# Editing a minibinder against adenylate kinase

The starting design was a helical minibinder of 64 residues, with its second and third helices lying against adenylate kinase from Candidatus Shapirobacteria. All structures and binding effects here were computed rather than measured.

Target: MSLNLFIIGPSGSGKSTQAKLIAQKYQLTHFSMGQLLRDEIATNSKLGLDAKKSVDQGTPVPDEIVLPILSQKLISLDNKNFIIDGFPRLVQQGHYIDRFLIDKGQQTSLLIHLLVDFLEIVRRRQLAGKDFQAEDQDRSDNTPKAIANRQKILYESNVNPILDYYRNQNKLFEIDGNRPIIN

Starting binder: MKGILRIIRKLAREHPDKEVREMAKAVIEIYEYAKNNPKATPDELEDAKWQLFELLFYVKALEQ

Backbone model:
Amino acid sequence: MSLNLFIIGPSGSGKSTQAKLIAQKYQLTHFSMGQLLRDEIATNSKLGLDAKKSVDQGTPVPDEIVLPILSQKLISLDNKNFIIDGFPRLVQQGHYIDRFLIDKGQQTSLLIHLLVDFLEIVRRRQLAGKDFQAEDQDRSDNTPKAIANRQKILYESNVNPILDYYRNQNKLFEIDGNRPIIN
Amino acid sequence: MKGILRIIRKLAREHPDKEVREMAKAVIEIYEYAKNNPKATPDELEDAKWQLFELLFYVKALEQ
């Protein structure tokens, strides 16, 4: 039985760590889309050179580059038994990869959404030794709680179409990011 | 990266909506923390960069 997974979560959620644990437990190939892009760039392939232009300009790498790079990787895995972190980041990417997998006799098994406490993420950043003195004086508009709420709003506005797409297929699985999968 | 950061910093200073200005300040802070954190992996930095794009998408949606 194939197990084909995506895992998504906000910045600071620990999704790569969880993806590695899930891959070890269920004997899946783990990779991140960011690492695939960096690897392709390092080979100086045509797709890699095109991706590097967007990276150098500080713009998102277009789907015309991201999706072929991902498809190449999936073909090398016989299109099955993987967990990807860092993808999809836009709902149209989910549409494309689901169609690609179906054409290969496979399917997306689950999108895993890692639930986090955004306030804990902000607090960990501050506890990790950030020495922040003078700029804390504007606290009514820049408190940890306010920063966490704004991060949450931005994340959810972008991710909700992806969540709805997989929820409507009964393929959305949300887990508590404060509890490791191996427990 | 300097190009998108100039745009976001301009939003933080000048956007007419106060909540957009504060969101811009928040994503700059999150990005600068990740950039300056020696323990951050490349993927963690990419997630922080993606939040800069999320702000631009959010602002564009408000203009509709």

On the binder's helix 2, E19 formed a salt bridge with target R150, while M23 rested against target R150, I153 and L154. Helix 3 began with acids: D43 paired with target R38, and D47 with target K15 and R89. Farther along, binder W50 and F53 leaned on the target loop around P60, and binder L55 and Y58 met target L154.

Each mutant was made from the best design so far, the incumbent, and compared with it.

## 1. P42D

Once the binder acquired P42D, the complex was predicted to be about as stable as before. The proline, on helix 3, had rested against target R38. An aspartate might pair with that arginine, but the mutant could not be placed reliably, so its contacts were unknown. The starting design remained the incumbent.

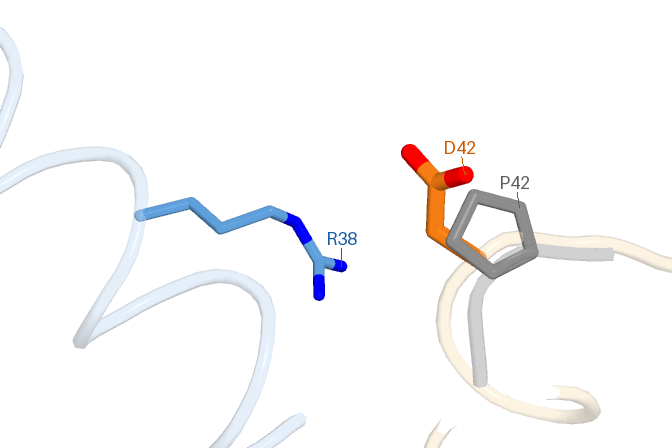
P42D beside target R38, with the old side chain in gray, the new one in orange and the target in blue. Only one of the repeated predictions is pictured each time, with dashes for its possible hydrogen bonds; the description keeps to bonds found in a majority of the models.

## 2. A26D

The edit A26D was made to the binder, and the predicted outcome was an improvement in binding. On helix 2, alanine had only grazed target I147 and R150. Aspartate packed against I147 and formed salt bridges with target R139 and R150, suggesting that an acid suited this basic patch.

The neighbors shifted too: binder E29 gained a bridge to target R139, while binder E19 lost its bridge to R150. A26D was carried forward.

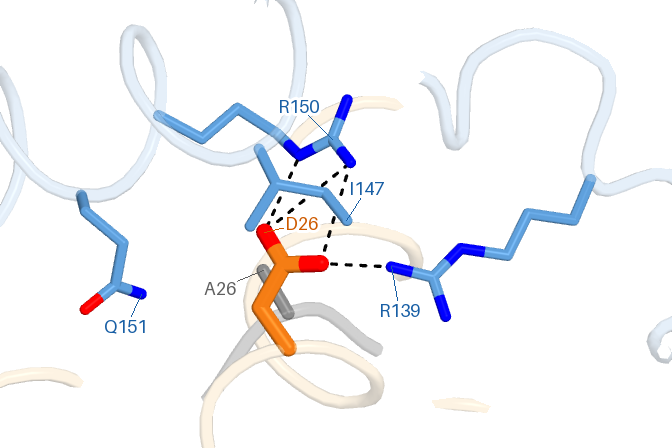
A26D with target R139, I147, R150 and Q151.

## 3. E22G

With E22G, the modelled complex seemed more tightly bound. This helix 2 glutamate had lain against target R139 and R150, forming a salt bridge with R139. Glycine hardly reached R150, and binder D26 and E29 also lost their bridges to R139.

Those losses did not explain the gain, and glycine usually costs a helix some stability. Perhaps it helped to remove an acid near the target's own D138 and D141. E22G joined the incumbent.

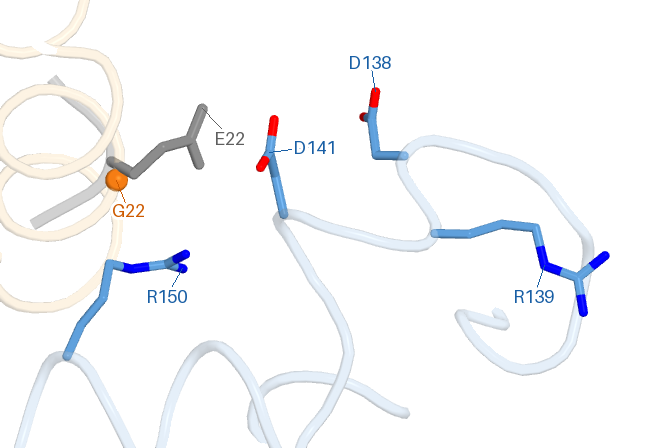
E22G with target D138, R139, D141 and R150.

## 4. E46D

E46D gave a far better binder, by prediction. The glutamate on helix 3 had made only glancing contact with target R38 and R89, whereas aspartate formed a salt bridge with R38. Elsewhere, binder I30 settled against target R125.

Notice that the charge stayed the same and the side chain lost just one methylene. The likely benefit was geometric, with the shorter acid holding its carboxylate where the arginine could use it. E46D was kept.

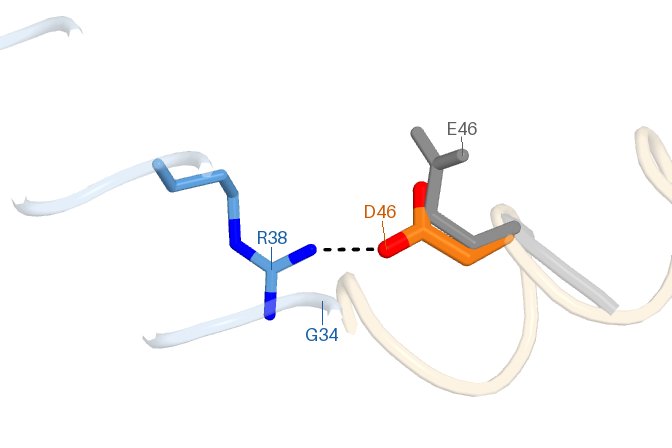
E46D with target G34 and R38.

## 5. F57M

For binding to the target, F57M was predicted to be detrimental. The helix 3 phenylalanine had brushed target L90 and N158, and methionine packed more fully on L90. Binder M1 also gained a backbone hydrogen bond with target Q57, but binder F53 came away from target G58.

These mixed changes offered no clear cause, though the rigid ring may have helped hold its neighbor F53 in place. The incumbent kept F57.

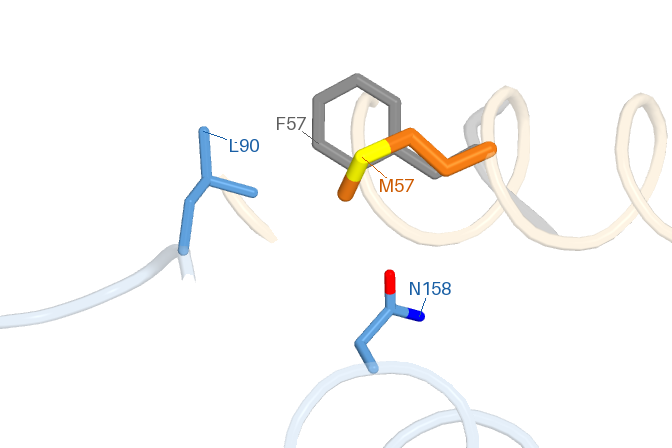
F57M with target L90 and N158.

## 6. L55K

When the binder acquired L55K, the complex was predicted to be far less stable. Leucine on helix 3 had packed against target L154, one nonpolar side chain on another. No reliable pose emerged for the mutant, so the explanation could only be inferred: lysine probably brought a charge to a surface where shedding water was costly. L55 stayed.

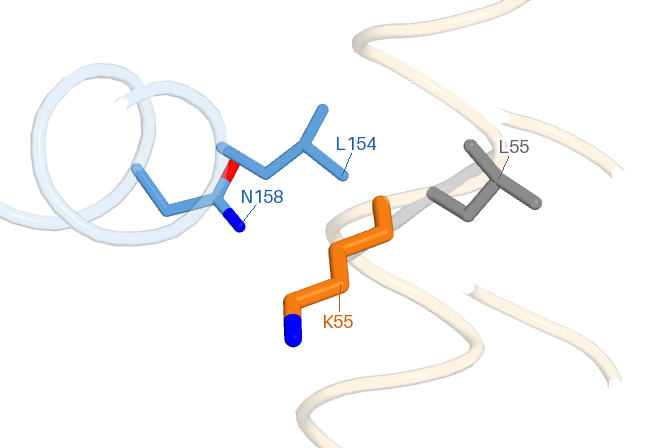
L55K with target L154 and N158.

## 7. I4V

The binder received I4V, and the computed outcome was essentially no change in binding. This helix 1 position lay at the fringe of the interface, where isoleucine and the smaller valine both just skimmed target G58. A salt bridge appeared between binder K18 and target D138, without evident benefit. The incumbent stood.

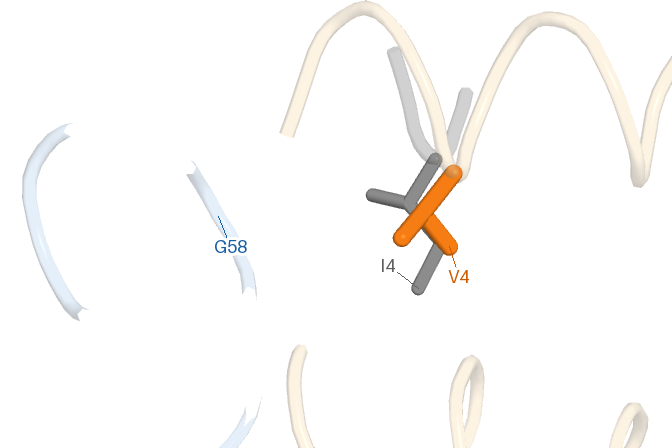
I4V beside target G58.

## 8. V27M

With V27M, the modelled complex seemed much more loosely bound. Valine on helix 2 had lightly touched target Q151 and L154. Methionine pressed onto L154, but binder Q51 lost its hydrogen bond to target Q151, binder E54 left target L154, and binder Y33 left target A128.

The longer side chain may have crowded the interface, making its own contact at its neighbors' expense. V27 was retained.

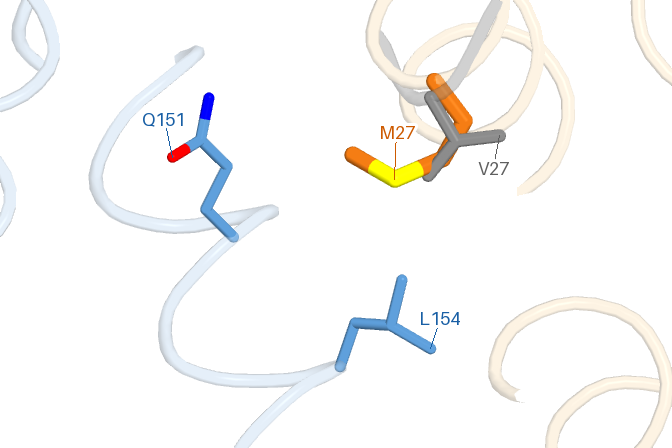
V27M with target Q151 and L154.

## 9. E29A and Q51N

E29A with Q51N brought no appreciable change in predicted binding. On helix 2, E29 had scarcely reached target F132, and alanine made no lasting contact. On helix 3, asparagine preserved the hydrogen bond that binder Q51 had made to target Q151.

Apparently the pair gave up little, trimming a marginal acid and exchanging one amide for another. Neither edit was carried forward.

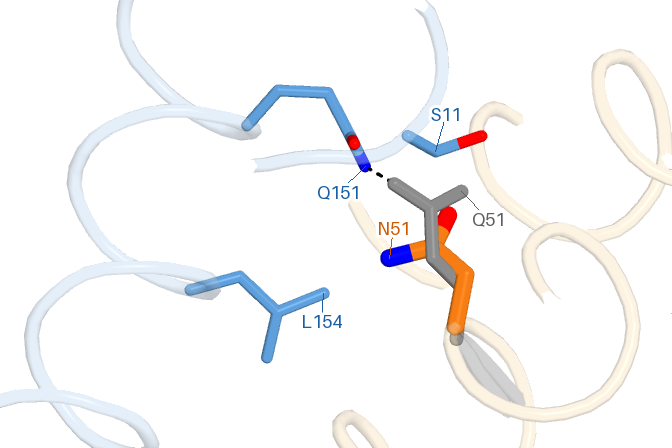
Q51N with target S11, Q151 and L154.

## 10. Y33E

For predicted binding, Y33E was roughly neutral. The helix 2 tyrosine had leaned on target A128 in the incumbent, while glutamate found no steady partner. That an aromatic ring could give way to an acid suggested that this contact contributed little. The incumbent kept Y33.

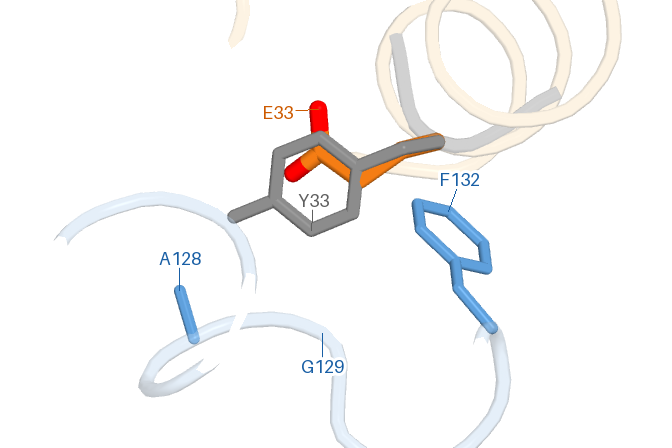
Y33E with target A128, G129 and F132.

## 11. M23D

Once the binder took on M23D, the complex was expected to be much less stable. Methionine on helix 2 had packed against target R150 and I153. Aspartate kept only a faint contact with R150 and formed no salt bridge. Binder E19, E54 and Y58 also lost their packing on target R150, L154 and I153, respectively.

A nearby arginine, then, was not enough to make an acid useful. This position seemed to need methionine's nonpolar reach, and M23 stayed.

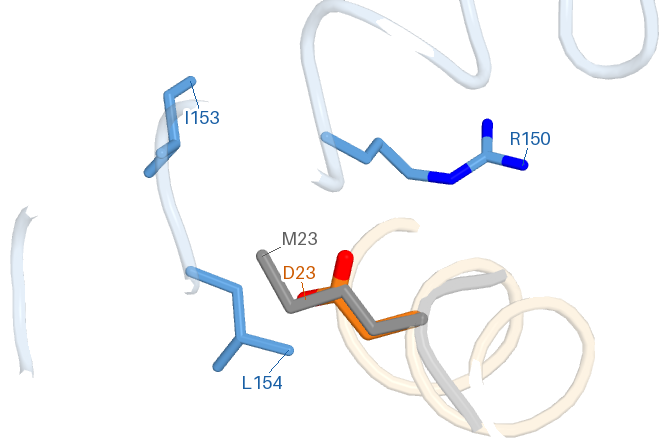
M23D with target R150, I153 and L154.

## 12. E19L and A34V

E19L and A34V were made together, and the predicted outcome was improved binding. Both sat on helix 2. Leucine lay against target R150, as glutamate had, and valine just reached target R125, where alanine had made no steady contact. Binder M23 regained target L154, although binder I30, Y33 and Y58 each lost some packing.

Leucine may have suited the hydrocarbon stem of the arginine, but neither edit was tested alone, so the credit belonged to the pair. Both entered the incumbent.

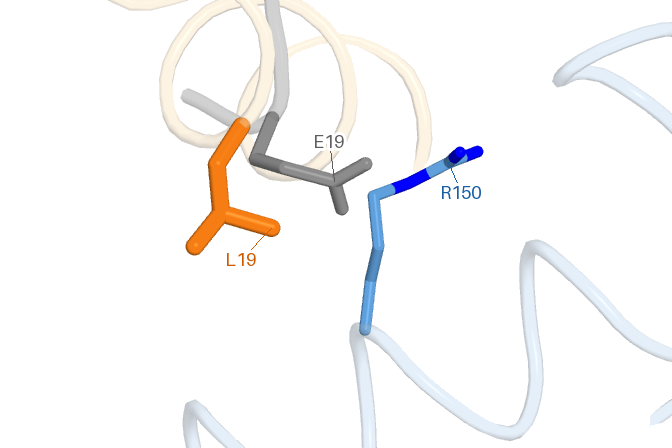
E19L beside target R150.

## 13. D46N and E54D

With D46N and E54D, the complex seemed far more loosely bound in the prediction. On helix 3, D46 had formed a salt bridge with target R38, while E54 had met target N158 through packing and a backbone hydrogen bond. The mutant's pose was too uncertain to show what survived.

Asparagine removed a charge at one position, and aspartate shortened the reach at the other. Either or both could have caused the decline, and neither was kept.

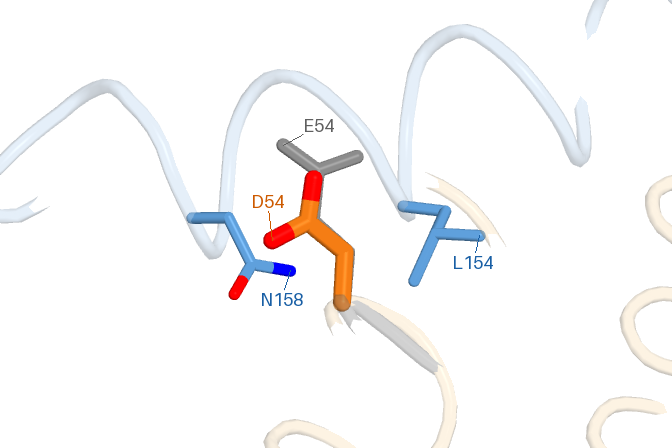
E54D with target L154 and N158, shown with the mutant laid onto the earlier design's pose.

## 14. P42E

P42E left predicted binding about where it was. Glutamate on helix 3 rested against target R38, just as proline had, without forming a salt bridge. Binder D43 and D46 already engaged that arginine, so another acid perhaps had little to add. As with the earlier aspartate at this position, the incumbent stood.

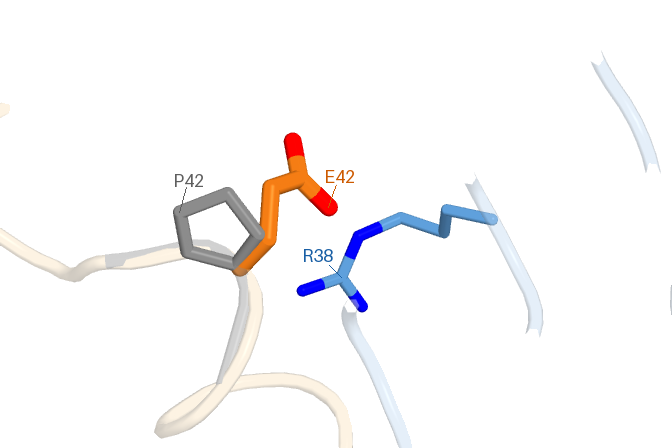
P42E beside target R38.

## 15. I4T

For binding to the target, I4T was computed to be about neutral. Isoleucine on helix 1 had only brushed target G58, and threonine made a hydrogen bond to its backbone. At the edge of an interface, such a bond often just replaces one with water, which may have been the case here. I4 was retained.

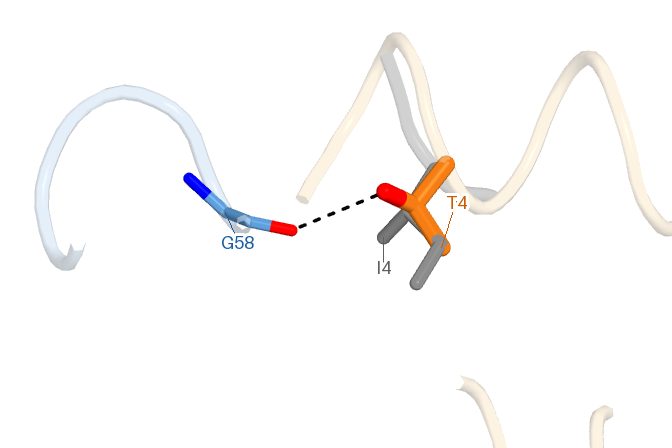
I4T beside target G58.

## 16. Y33F

After the binder acquired Y33F, the complex was predicted to be about as stable as before. In this incumbent the helix 2 tyrosine lay against target R125, and phenylalanine did the same. The hydroxyl therefore seemed dispensable, in keeping with the position's earlier tolerance of glutamate. The edit was not adopted.

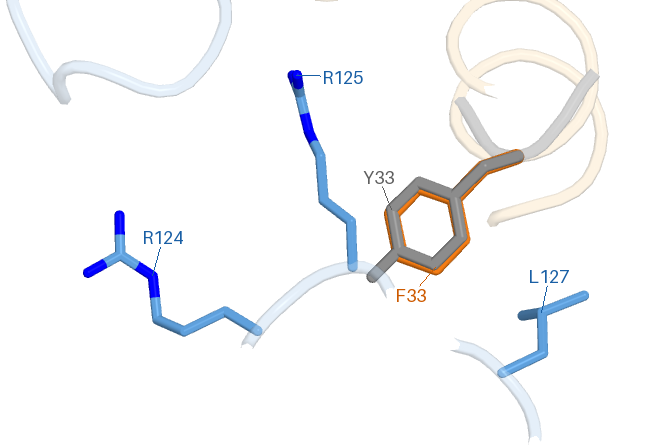
Y33F with target R124, R125 and L127.

## 17. M23W

The binder was given M23W, and the predicted outcome was a steep decline in binding. Tryptophan kept methionine's contacts with target R150, I153 and L154, and added a hydrogen bond to the R150 backbone. However, binder D26 came off target I147, binder Y58 came off target L154, and binder E54 lost its hydrogen bond to target N158. Binder E32 also drew near the like charge of target D131.

The bulky ring probably shifted how both helices sat. Taken with M23D, this suggested that size mattered here as well as nonpolar character. M23 stayed.

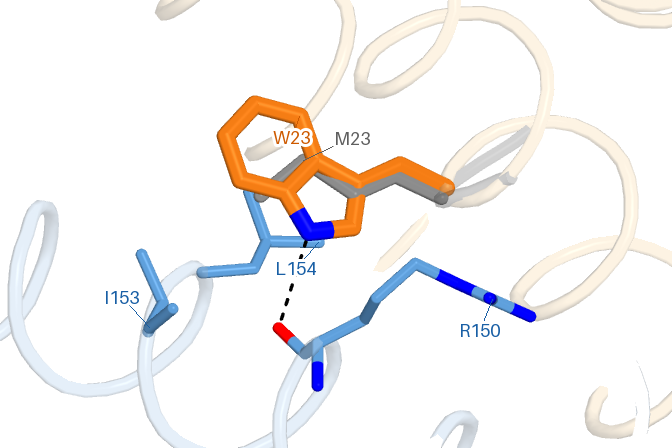
M23W with target R150, I153 and L154.

## 18. D26I

D26I made a far worse binder, by prediction. Isoleucine on helix 2 packed against target I147 and R150, but could not replace aspartate's salt bridge to R150. Binder M23 also lost contact with that arginine, and binder Q51 traded its hydrogen bond to target Q151 for packing on target S11.

Aspartate had now outranked both alanine and isoleucine, which pointed to charge as the useful feature. D26 was retained.

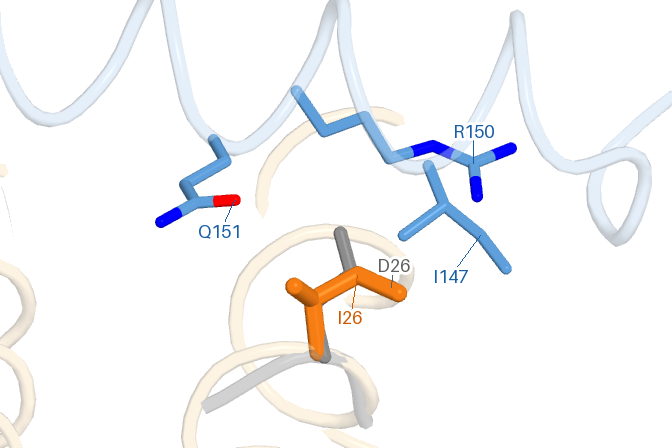
D26I with target I147, R150 and Q151.

## The best design and what the target favored

The best design overall was mutant 12, carrying E19L, E22G, A26D, A34V and E46D. It was predicted to bind far better than the start, with a confidently modelled interface.

Final binder: MKGILRIIRKLAREHPDKLVRGMAKDVIEIYEYVKNNPKATPDELDDAKWQLFELLFYVKALEQ

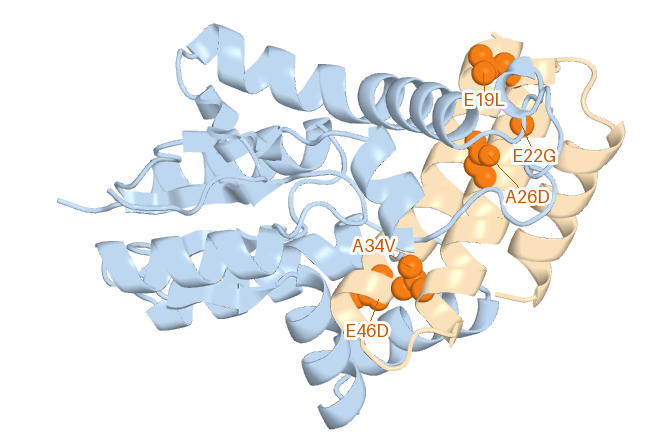
The whole final complex, with the target in pale blue, the binder in pale orange and the side chains that differ from the start as orange spheres.

So what did this target want? First, the predictions favored short, well-placed acids: binder D26 against target R150, and binder D46 against target R38. Binder D43 and D47 supplied further salt bridges, and the binder's aromatic W50, F53 and Y58 supplied packing, though none of these five was edited.

Second, they favored nonpolar side chains of modest size around target I153 and L154, namely binder M23, V27 and L55. They also preferred glycine to glutamate at binder position 22, and L19 with V34 as a pair. Binder positions 4, 33 and 42 tolerated the edits tried, without gain.

The changes to avoid in the binder, according to the predictions, were an acid at 23, a lysine at 55, extra bulk at 23 or 27, methionine in place of F57, loss of the acid at 26, and D46N combined with E54D.